# Nanobody substitutions at the helical face of a PqqD family protein

The surface covered by the nanobody lay mainly along one helix of the target, a PqqD family protein from Gammaproteobacteria, and extended onto a neighbouring strand and loop. All structures and outcomes described here were computed, not measured.

Target sequence: MTYINQKRKEVRTIQIEQELMLHDPAVHKVYVLNPTAVCVWDLCDGKHTIEQMVAAVSTQFDNTAQADISEDVQQTLDWFSEYGLLEKKGS

Starting nanobody: EVQLQASGGGLVQAGGSLRLSCAASRSLSMFKTMGWYRQAPGKQRELVASISRRGKINYPDSVKGRFAISRDNAENTVYLQMNSLKPEDTAVYYCNTKTAGFGDFWGQGTQVTVSS

Computed backbone of the complex, before any changes:
Amino acid sequence: MTYINQKRKEVRTIQIEQELMLHDPAVHKVYVLNPTAVCVWDLCDGKHTIEQMVAAVSTQFDNTAQADISEDVQQTLDWFSEYGLLEKKGS
Amino acid sequence: EVQLQASGGGLVQAGGSLRLSCAASRSLSMFKTMGWYRQAPGKQRELVASISRRGKINYPDSVKGRFAISRDNAENTVYLQMNSLKPEDTAVYYCNTKTAGFGDFWGQGTQVTVSS
Repeated sequence: MTYINQKRKEVRTIQIEQELMLHDPAVHKVYVLNPTAVCVWDLCDGKHTIEQMVAAVSTQFDNTAQADISEDVQQTLDWFSEYGLLEKKGS
Repeated sequence: EVQLQASGGGLVQAGGSLRLSCAASRSLSMFKTMGWYRQAPGKQRELVASISRRGKINYPDSVKGRFAISRDNAENTVYLQMNSLKPEDTAVYYCNTKTAGFGDFWGQGTQVTVSS
């Protein structure tokens, strides 16, 4: 199965300044995202590759080394997956 | 939830050594930075040591040369070796981890007391 980074539809969002608060009603949990994680979350629509996410973050935060950005994007996606915030694909 | 369990504190004489441990409930690869902070009564919490995922280490001058941070990825544990302890090192020591997108996680403190 190909991985797809797509938000679960049930996750609610509230914008507070430069941070985004995610509410997952299924488990009654709230997660606060910093600006990098917000950029990645906005691109979790099932249509963006990790490389495209890295490019978007690089454009928005242009004083950070590319290797660090790639690791940060991957780590952020790993946390989204760990918290169950993304759609699962598979049987 | 992420849990950080700090241990290894205690009472030690000046000049002695102590090793603190911080066991994480997640792989250390999930964190961008791991470290130790301390807080003495009436003082602000201060950084004591940090190690990045890539292995970059920072110490403030007050502990440089005496303290050493390390990690064991297989056991999801971060260590602080404290040598040549001074009474000024007396504080509650806190394990901390930072993520790229979700901020910080903190452990419960462990008391270190250095007698003169």

Residues are numbered sequentially along each chain, without an antibody numbering scheme. The target helix presented an acidic stretch (Asp68, Glu71 and Asp72), followed by Gln75, Trp79 and Glu82, while the strand and loop contributed Tyr31 to Asn34. In the starting model, the binder's CDR2 faced the acidic stretch, CDR1 lay along the helix, and CDR3 reached between helix and loop. Each variant was made from the best design so far and compared with it.

## The acidic stretch and the CDR3 tip

Arg54His, in CDR2, was a predicted upgrade to binding and was carried forward. The arginine had formed a salt bridge with target Asp68, whereas the histidine packed against target Glu71 and hydrogen-bonded to it. The binder's Arg53 gained salt bridges to target Asp68 and Asp72, suggesting that one well-placed arginine served this acidic patch better than two adjacent ones.

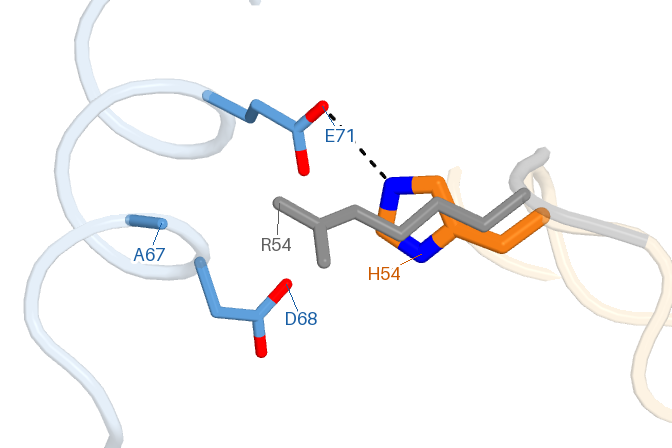
Arg54His beside target Asp68 and Glu71, with the old side chain in gray, the new one in orange and target residues in blue. Dashes in these pictures mark polar contacts in a single prediction; the discussion ignores those that don't recur across predictions.

Gly101Tyr + Phe102Leu + Phe105Arg, applied to CDR3, yielded a much looser predicted binder. The tyrosine added packing against the target helix, but the leucine kept only Trp79 of the hydrophobic target residues that Phe102 had touched, losing Tyr31, Leu33, Phe80 and Tyr83. The arginine gave up the contact of Phe105 with target Trp79. Lost aromatic packing was a plausible cause, although the substitutions were not separated.

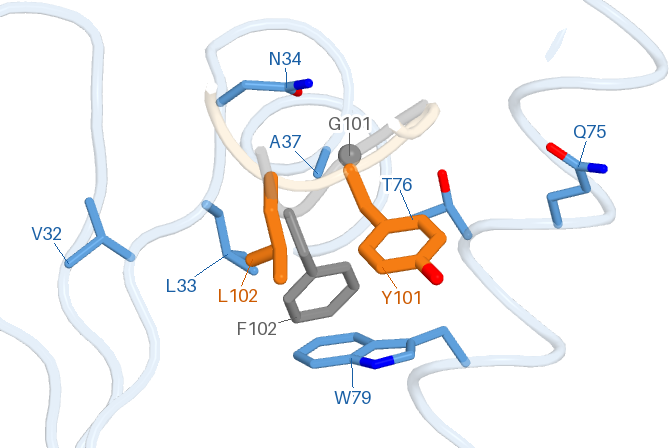
Gly101Tyr and Phe102Leu near target Leu33, Asn34, Thr76 and Trp79.

Between the Thr99Ala + Phe102Ser + Phe105Ile variant and the best design so far, the better predicted binder was the latter, by a wide margin. All three original CDR3 residues had rested on target Trp79, and each replacement was smaller. The variant had no reliable docked model, so reduced coverage of the tryptophan remained an inference.

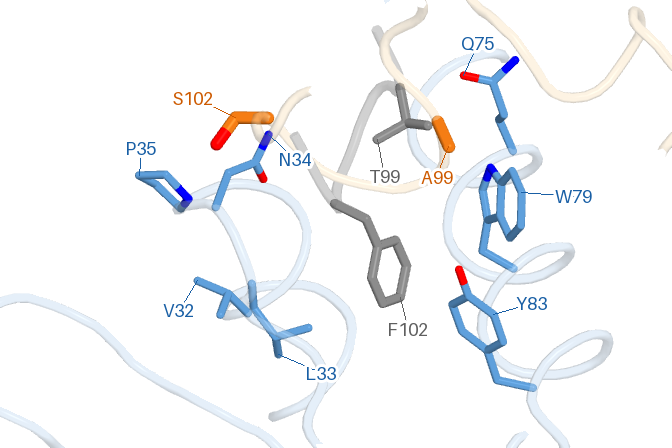
Thr99Ala and Phe102Ser overlaid on the earlier design's pose, near target Leu33, Trp79 and Tyr83.

## The loops around target Trp79

Phe31Asn, modelled in CDR1, appeared to impair binding severely. The phenylalanine had packed against target Trp79 while its backbone hydrogen-bonded to target Gln75. The variant could not be placed with confidence, probably because a small polar amide was a poor replacement for a ring at this hydrophobic site.

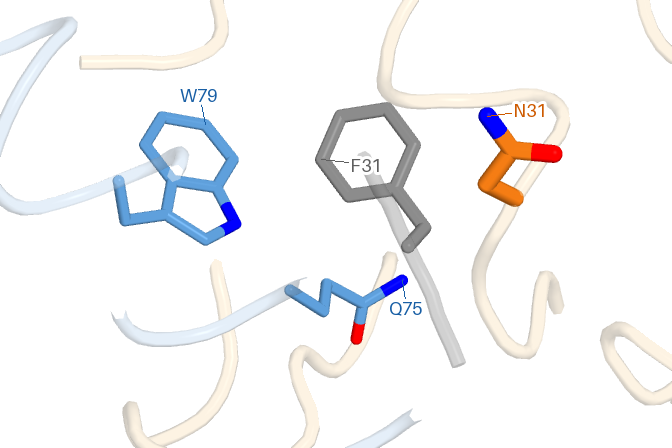
Phe31Asn overlaid on the earlier design's pose, beside target Gln75 and Trp79.

Binding was evaluated for Thr99Tyr + Ala100Gly + Gly101Asn, which greatly hurt it in the prediction. This CDR3 segment had touched target Trp79 and made backbone hydrogen bonds to target Asn34 and Gln75. No dependable complex emerged. Added bulk on either side of a more flexible residue may have disturbed the backbone's fit.

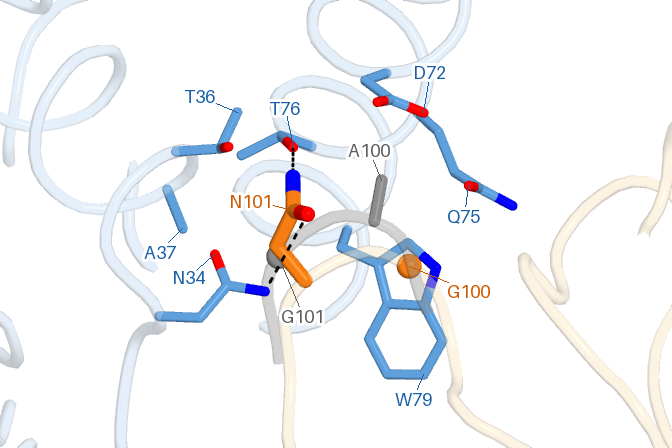
Ala100Gly and Gly101Asn near target Asn34, Asp72, Gln75 and Trp79.

When Ser29His + Thr99Tyr + Gly101Leu was applied, contact with the target was expected to weaken sharply. The binder's Ser29 and Gly101 had bonded through their backbones to target Gln75 and Asn34, respectively, and Thr99 had touched target Trp79. All three side chains grew, so crowding was possible, but the binding geometry was too uncertain to locate the problem.

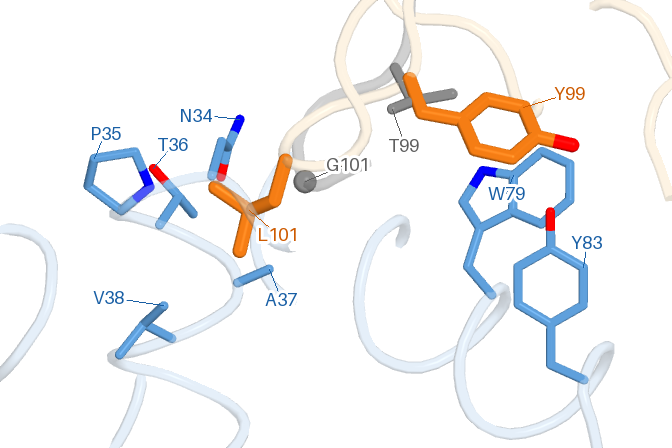
Thr99Tyr and Gly101Leu overlaid on the earlier design's pose, near target Asn34, Ala37 and Trp79.

Thr99Met on its own was a predicted downgrade to binding. Methionine packed against target Trp79 as threonine had, and the binder's Arg53 gained contact with target Gln75. However, backbone hydrogen bonds were lost from binder Met30 to target Gln75 and from binder Ala100 to target Asn34 and Gln75. In this setting, the longer side chain seemed to shift its neighbours.

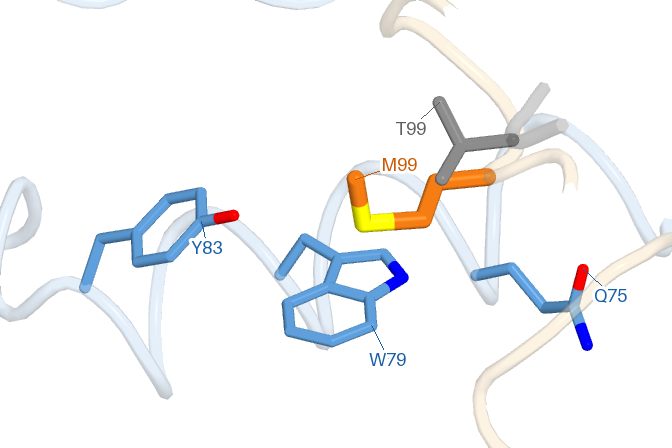
Thr99Met beside target Gln75, Trp79 and Tyr83.

## The rim of the interface

Arg26His + Lys98Glu + Gly103Pro yielded a tighter predicted binder and became the best design so far. In CDR1, His26 replaced a salt bridge to target Glu82 with a hydrogen bond and added packing against target Trp79. In CDR3, Pro103 gained contact with target Val32 and may have stiffened the loop, while position 98 made no lasting contact before or after. Binder Ala100 lost its bonds to target Asn34 and Gln75, but Phe102 gained a backbone bond to that asparagine. The benefit could not be assigned to any one substitution.

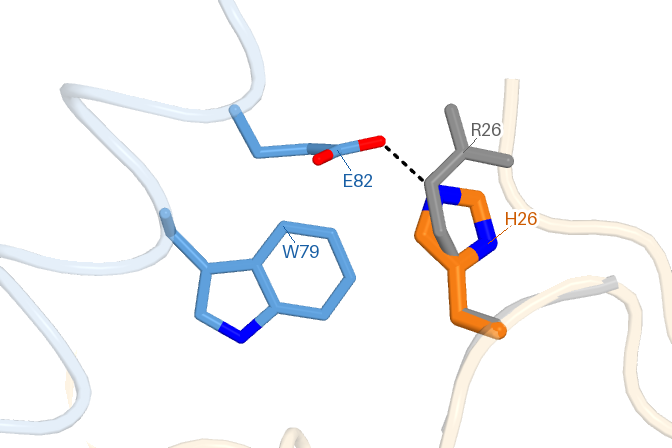
Arg26His beside target Trp79 and Glu82.

Of the Met30Arg variant and the best design so far, the prediction strongly preferred the latter. The CDR1 methionine had lain across target Asp78, Trp79 and Glu82. Arginine kept the tryptophan contact and formed a salt bridge with Glu82, but no longer packed against either acid, and binder Phe31 lost its backbone bond to target Gln75. Close packing apparently mattered more here than complementary charge.

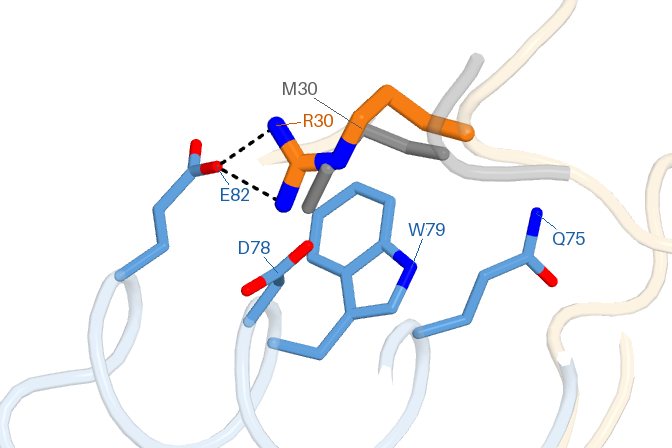
Met30Arg beside target Gln75, Asp78, Trp79 and Glu82.

The model of Lys32Arg + Arg53His + His54Lys pointed to greatly impaired binding. Binder Arg53 had bridged target Asp68, Glu71 and Asp72 and hydrogen-bonded to target Gln75, whereas histidine only grazed Glu71 and Gln75. Binder Arg32 kept a salt bridge to target Asp72 but not Asp68, and Lys54 paired with target Glu71. These new basic residues seemed unable to replace the network around Arg53, although its role was not isolated.

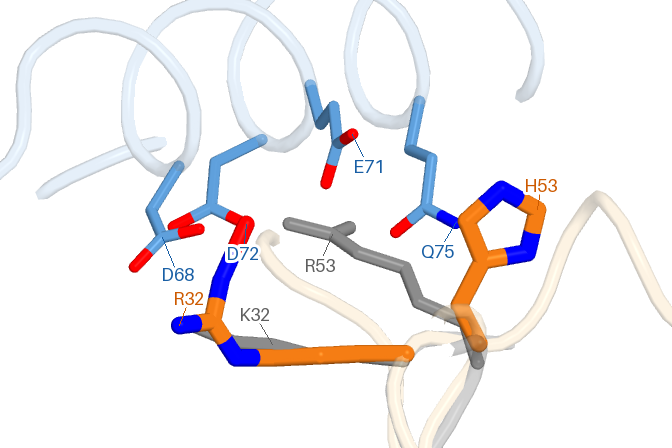
Lys32Arg and Arg53His facing target Asp68, Glu71, Asp72 and Gln75.

## The hydrophobic centre and its neighbours

Binding was evaluated again for Phe31Asn, now in the updated design, and was predicted to suffer greatly. The ring that had packed against target Trp79 was removed, and once more no trustworthy complex was obtained. The apparent need for this phenylalanine had persisted despite the changes in nearby loops.

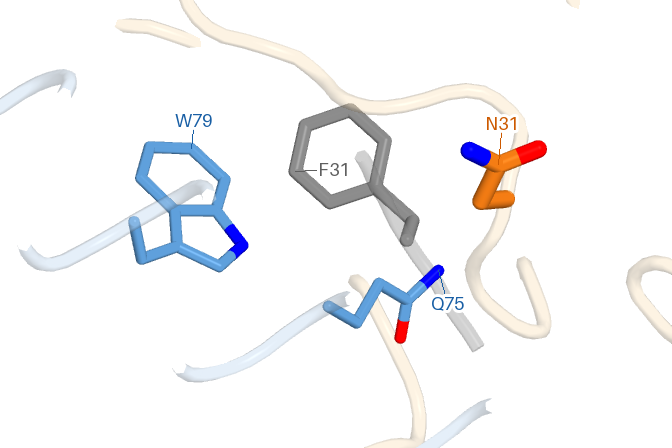
Phe31Asn overlaid on the pose of the design it was made from, near target Gln75 and Trp79.

With Gly101Ile applied, binding was expected to weaken greatly. The isoleucine packed against target Ala37, Thr76, Trp79 and Phe80, but the backbone-to-backbone hydrogen bond from this position to target Asn34 disappeared. Binder Phe102 also lost its contacts with target Leu33 and Asn34. The branched side chain probably filled the space at the cost of pushing CDR3 away from the target loop.

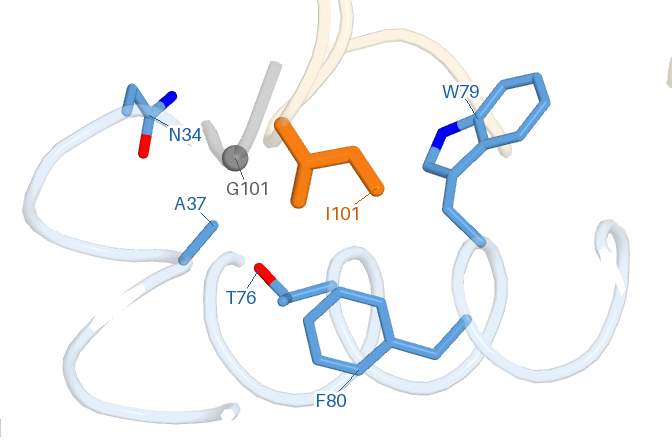
Gly101Ile among target Asn34, Ala37, Thr76, Trp79 and Phe80.

Ile57Leu + Thr99Met + Gly101Ala was a predicted upgrade to binding, and all three substitutions were carried forward. Binder Ala101 packed against target Thr76 and Trp79 while preserving the backbone bond to target Asn34. Binder Met99 kept the tryptophan contact and, like Ala100, gained a backbone bond to that asparagine. Position 57, in CDR2, had no stable target contact with either residue. A methyl group at 101 may have added packing without displacing the loop, but it was not tested alone. Since Thr99Met had earlier been unfavourable by itself, its effect may have depended on its surroundings.

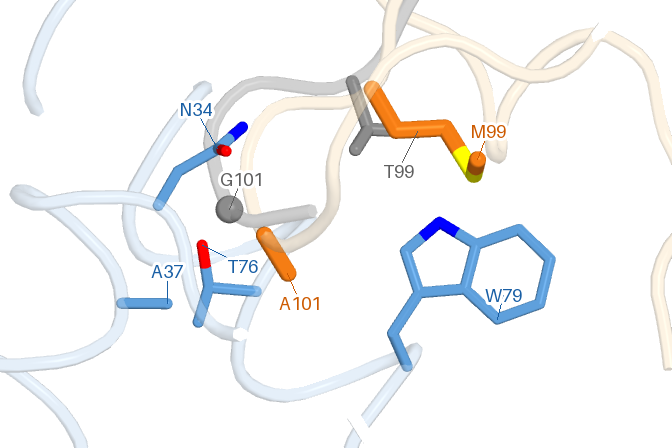
Thr99Met and Gly101Ala near target Asn34, Ala37, Thr76 and Trp79.

Ala101Glu + Phe102Leu + Pro103Arg yielded a far looser predicted binder. The original CDR3 residues had covered a largely nonpolar target surface that included Tyr31, Val32, Leu33 and Trp79. Adding two charges and removing an aromatic ring probably suited it poorly, though the variant's placement was too doubtful to show new contacts.

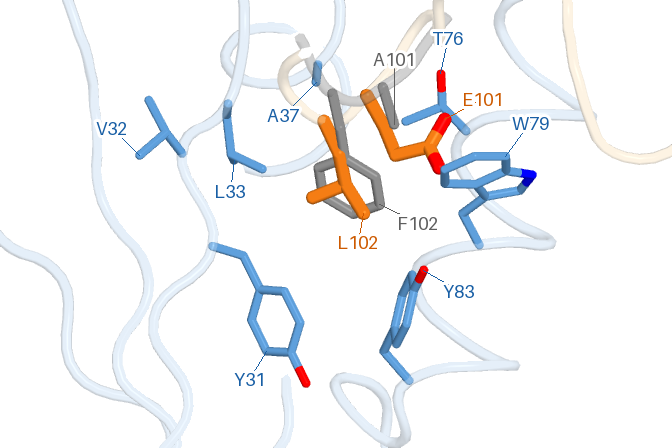
Ala101Glu and Phe102Leu near target Tyr31, Leu33, Thr76, Trp79 and Tyr83.

Between the Ser29Gly + Phe31Tyr + Phe102Tyr variant and the best design so far, the latter was by far the better predicted binder. Binder Ser29 had bonded through its backbone to target Gln75, and both phenylalanines had packed against target Trp79. No convincing arrangement was found for the variant. The added hydroxyls may have been hard to accommodate, and the glycine may have loosened CDR1.

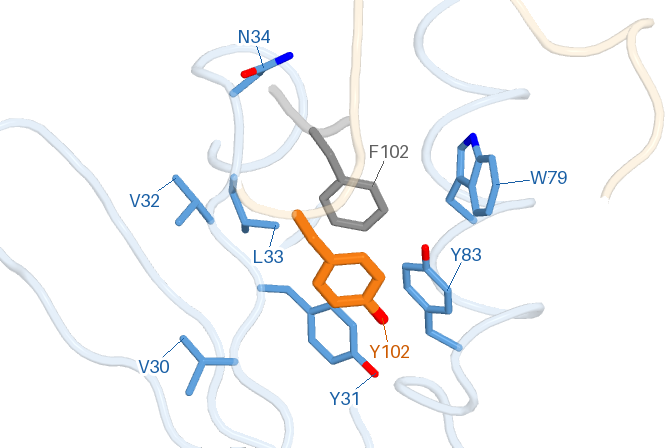
Phe102Tyr overlaid on the earlier design's pose, near target Tyr31, Leu33, Trp79 and Tyr83.

Ala100Lys, modelled in CDR3, appeared to impair binding. The lysine retained the backbone bond to target Asn34 and the packing against target Asp72, and also reached target Thr36, but formed no salt bridge. Binder Ala101 lost contact with target Trp79, and CDR2 lost some packing against the helix. Polar contacts gained by CDR1 apparently did not compensate.

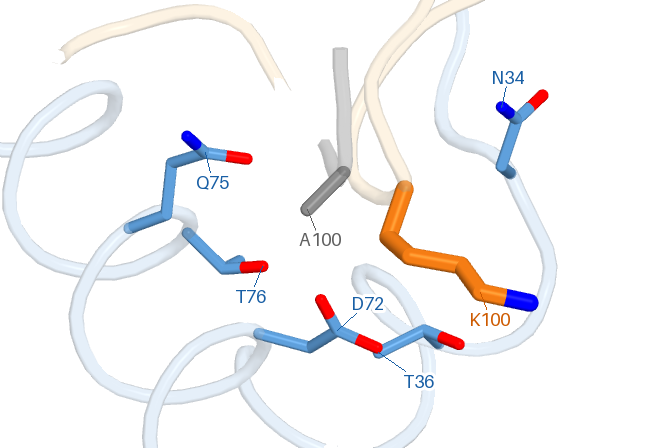
Ala100Lys near target Asn34, Thr36, Asp72 and Gln75.

Binding was evaluated for His26Arg + Met30Arg + Pro103Gly, which hurt it substantially in the prediction. Both CDR1 arginines formed salt bridges with target Glu82, but position 26 no longer touched target Trp79. Binder Gly103 exchanged packing against target Val32 for a backbone hydrogen bond. As with Met30Arg alone, binder Phe31 lost its bond to target Gln75, again suggesting that charge pairing could not replace a close fit.

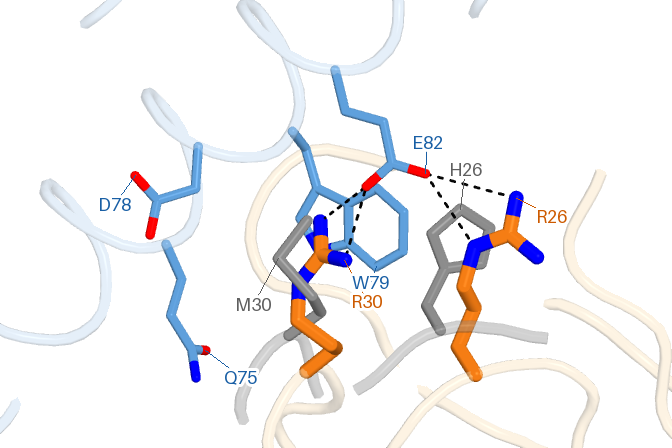
His26Arg and Met30Arg beside target Gln75, Asp78, Trp79 and Glu82.

When Phe102Tyr was applied alone, binding was expected to weaken severely. The CDR3 phenylalanine had nestled among target Tyr31, Leu33, Trp79 and Tyr83, and the tyrosine variant could not be reliably docked. Because only a hydroxyl had been added, this pocket probably lacked the room or a hydrogen-bonding partner for it.

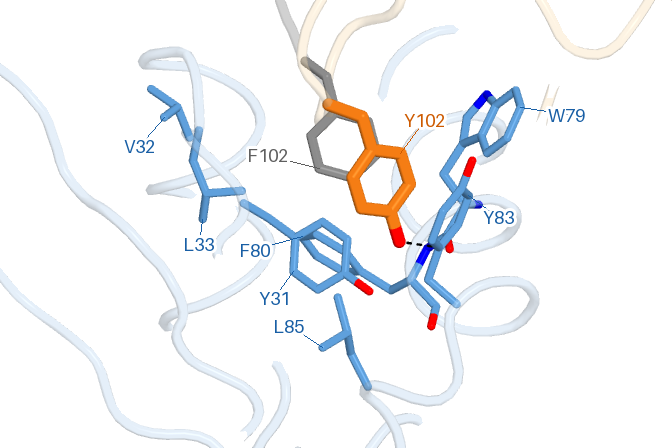
Phe102Tyr among target Tyr31, Leu33, Trp79, Phe80 and Tyr83.

## What the target wants from a binder

The best design overall carried Arg26His + Arg54His + Ile57Leu + Lys98Glu + Thr99Met + Gly101Ala + Gly103Pro. Its interface was modelled with confidence, and it was predicted to bind far better than the starting nanobody.

Final nanobody: EVQLQASGGGLVQAGGSLRLSCAASHSLSMFKTMGWYRQAPGKQRELVASISRHGKLNYPDSVKGRFAISRDNAENTVYLQMNSLKPEDTAVYYCNTEMAAFPDFWGQGTQVTVSS

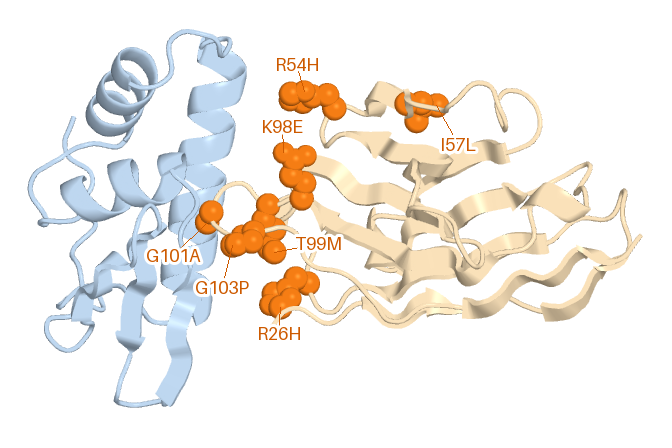
The whole final complex, with the target in pale blue, the binder in pale orange and the side chains that differ from the start as orange spheres.

The predictions favoured close, mostly nonpolar packing around target Trp79, with methionine at binder position 30 and phenylalanine at 31 and 102. They also favoured alanine at binder positions 100 and 101, where the CDR3 backbone hydrogen-bonded to target Asn34. At the acidic stretch, the preferred arrangement was binder Arg53, supported by Lys32 and His54. The binder's His26, Met99 and Pro103 added to the modelled interface but, like Ala101, were favoured only as parts of combinations.

The predictions argued against replacing either central phenylalanine, even with tyrosine at 102, and against side chains larger than alanine at 100 or 101. They also disfavoured trading the packing of binder Met30 for a salt bridge to target Glu82. On this surface, a new contact was generally not worth the loss of the packing and backbone bonds around it.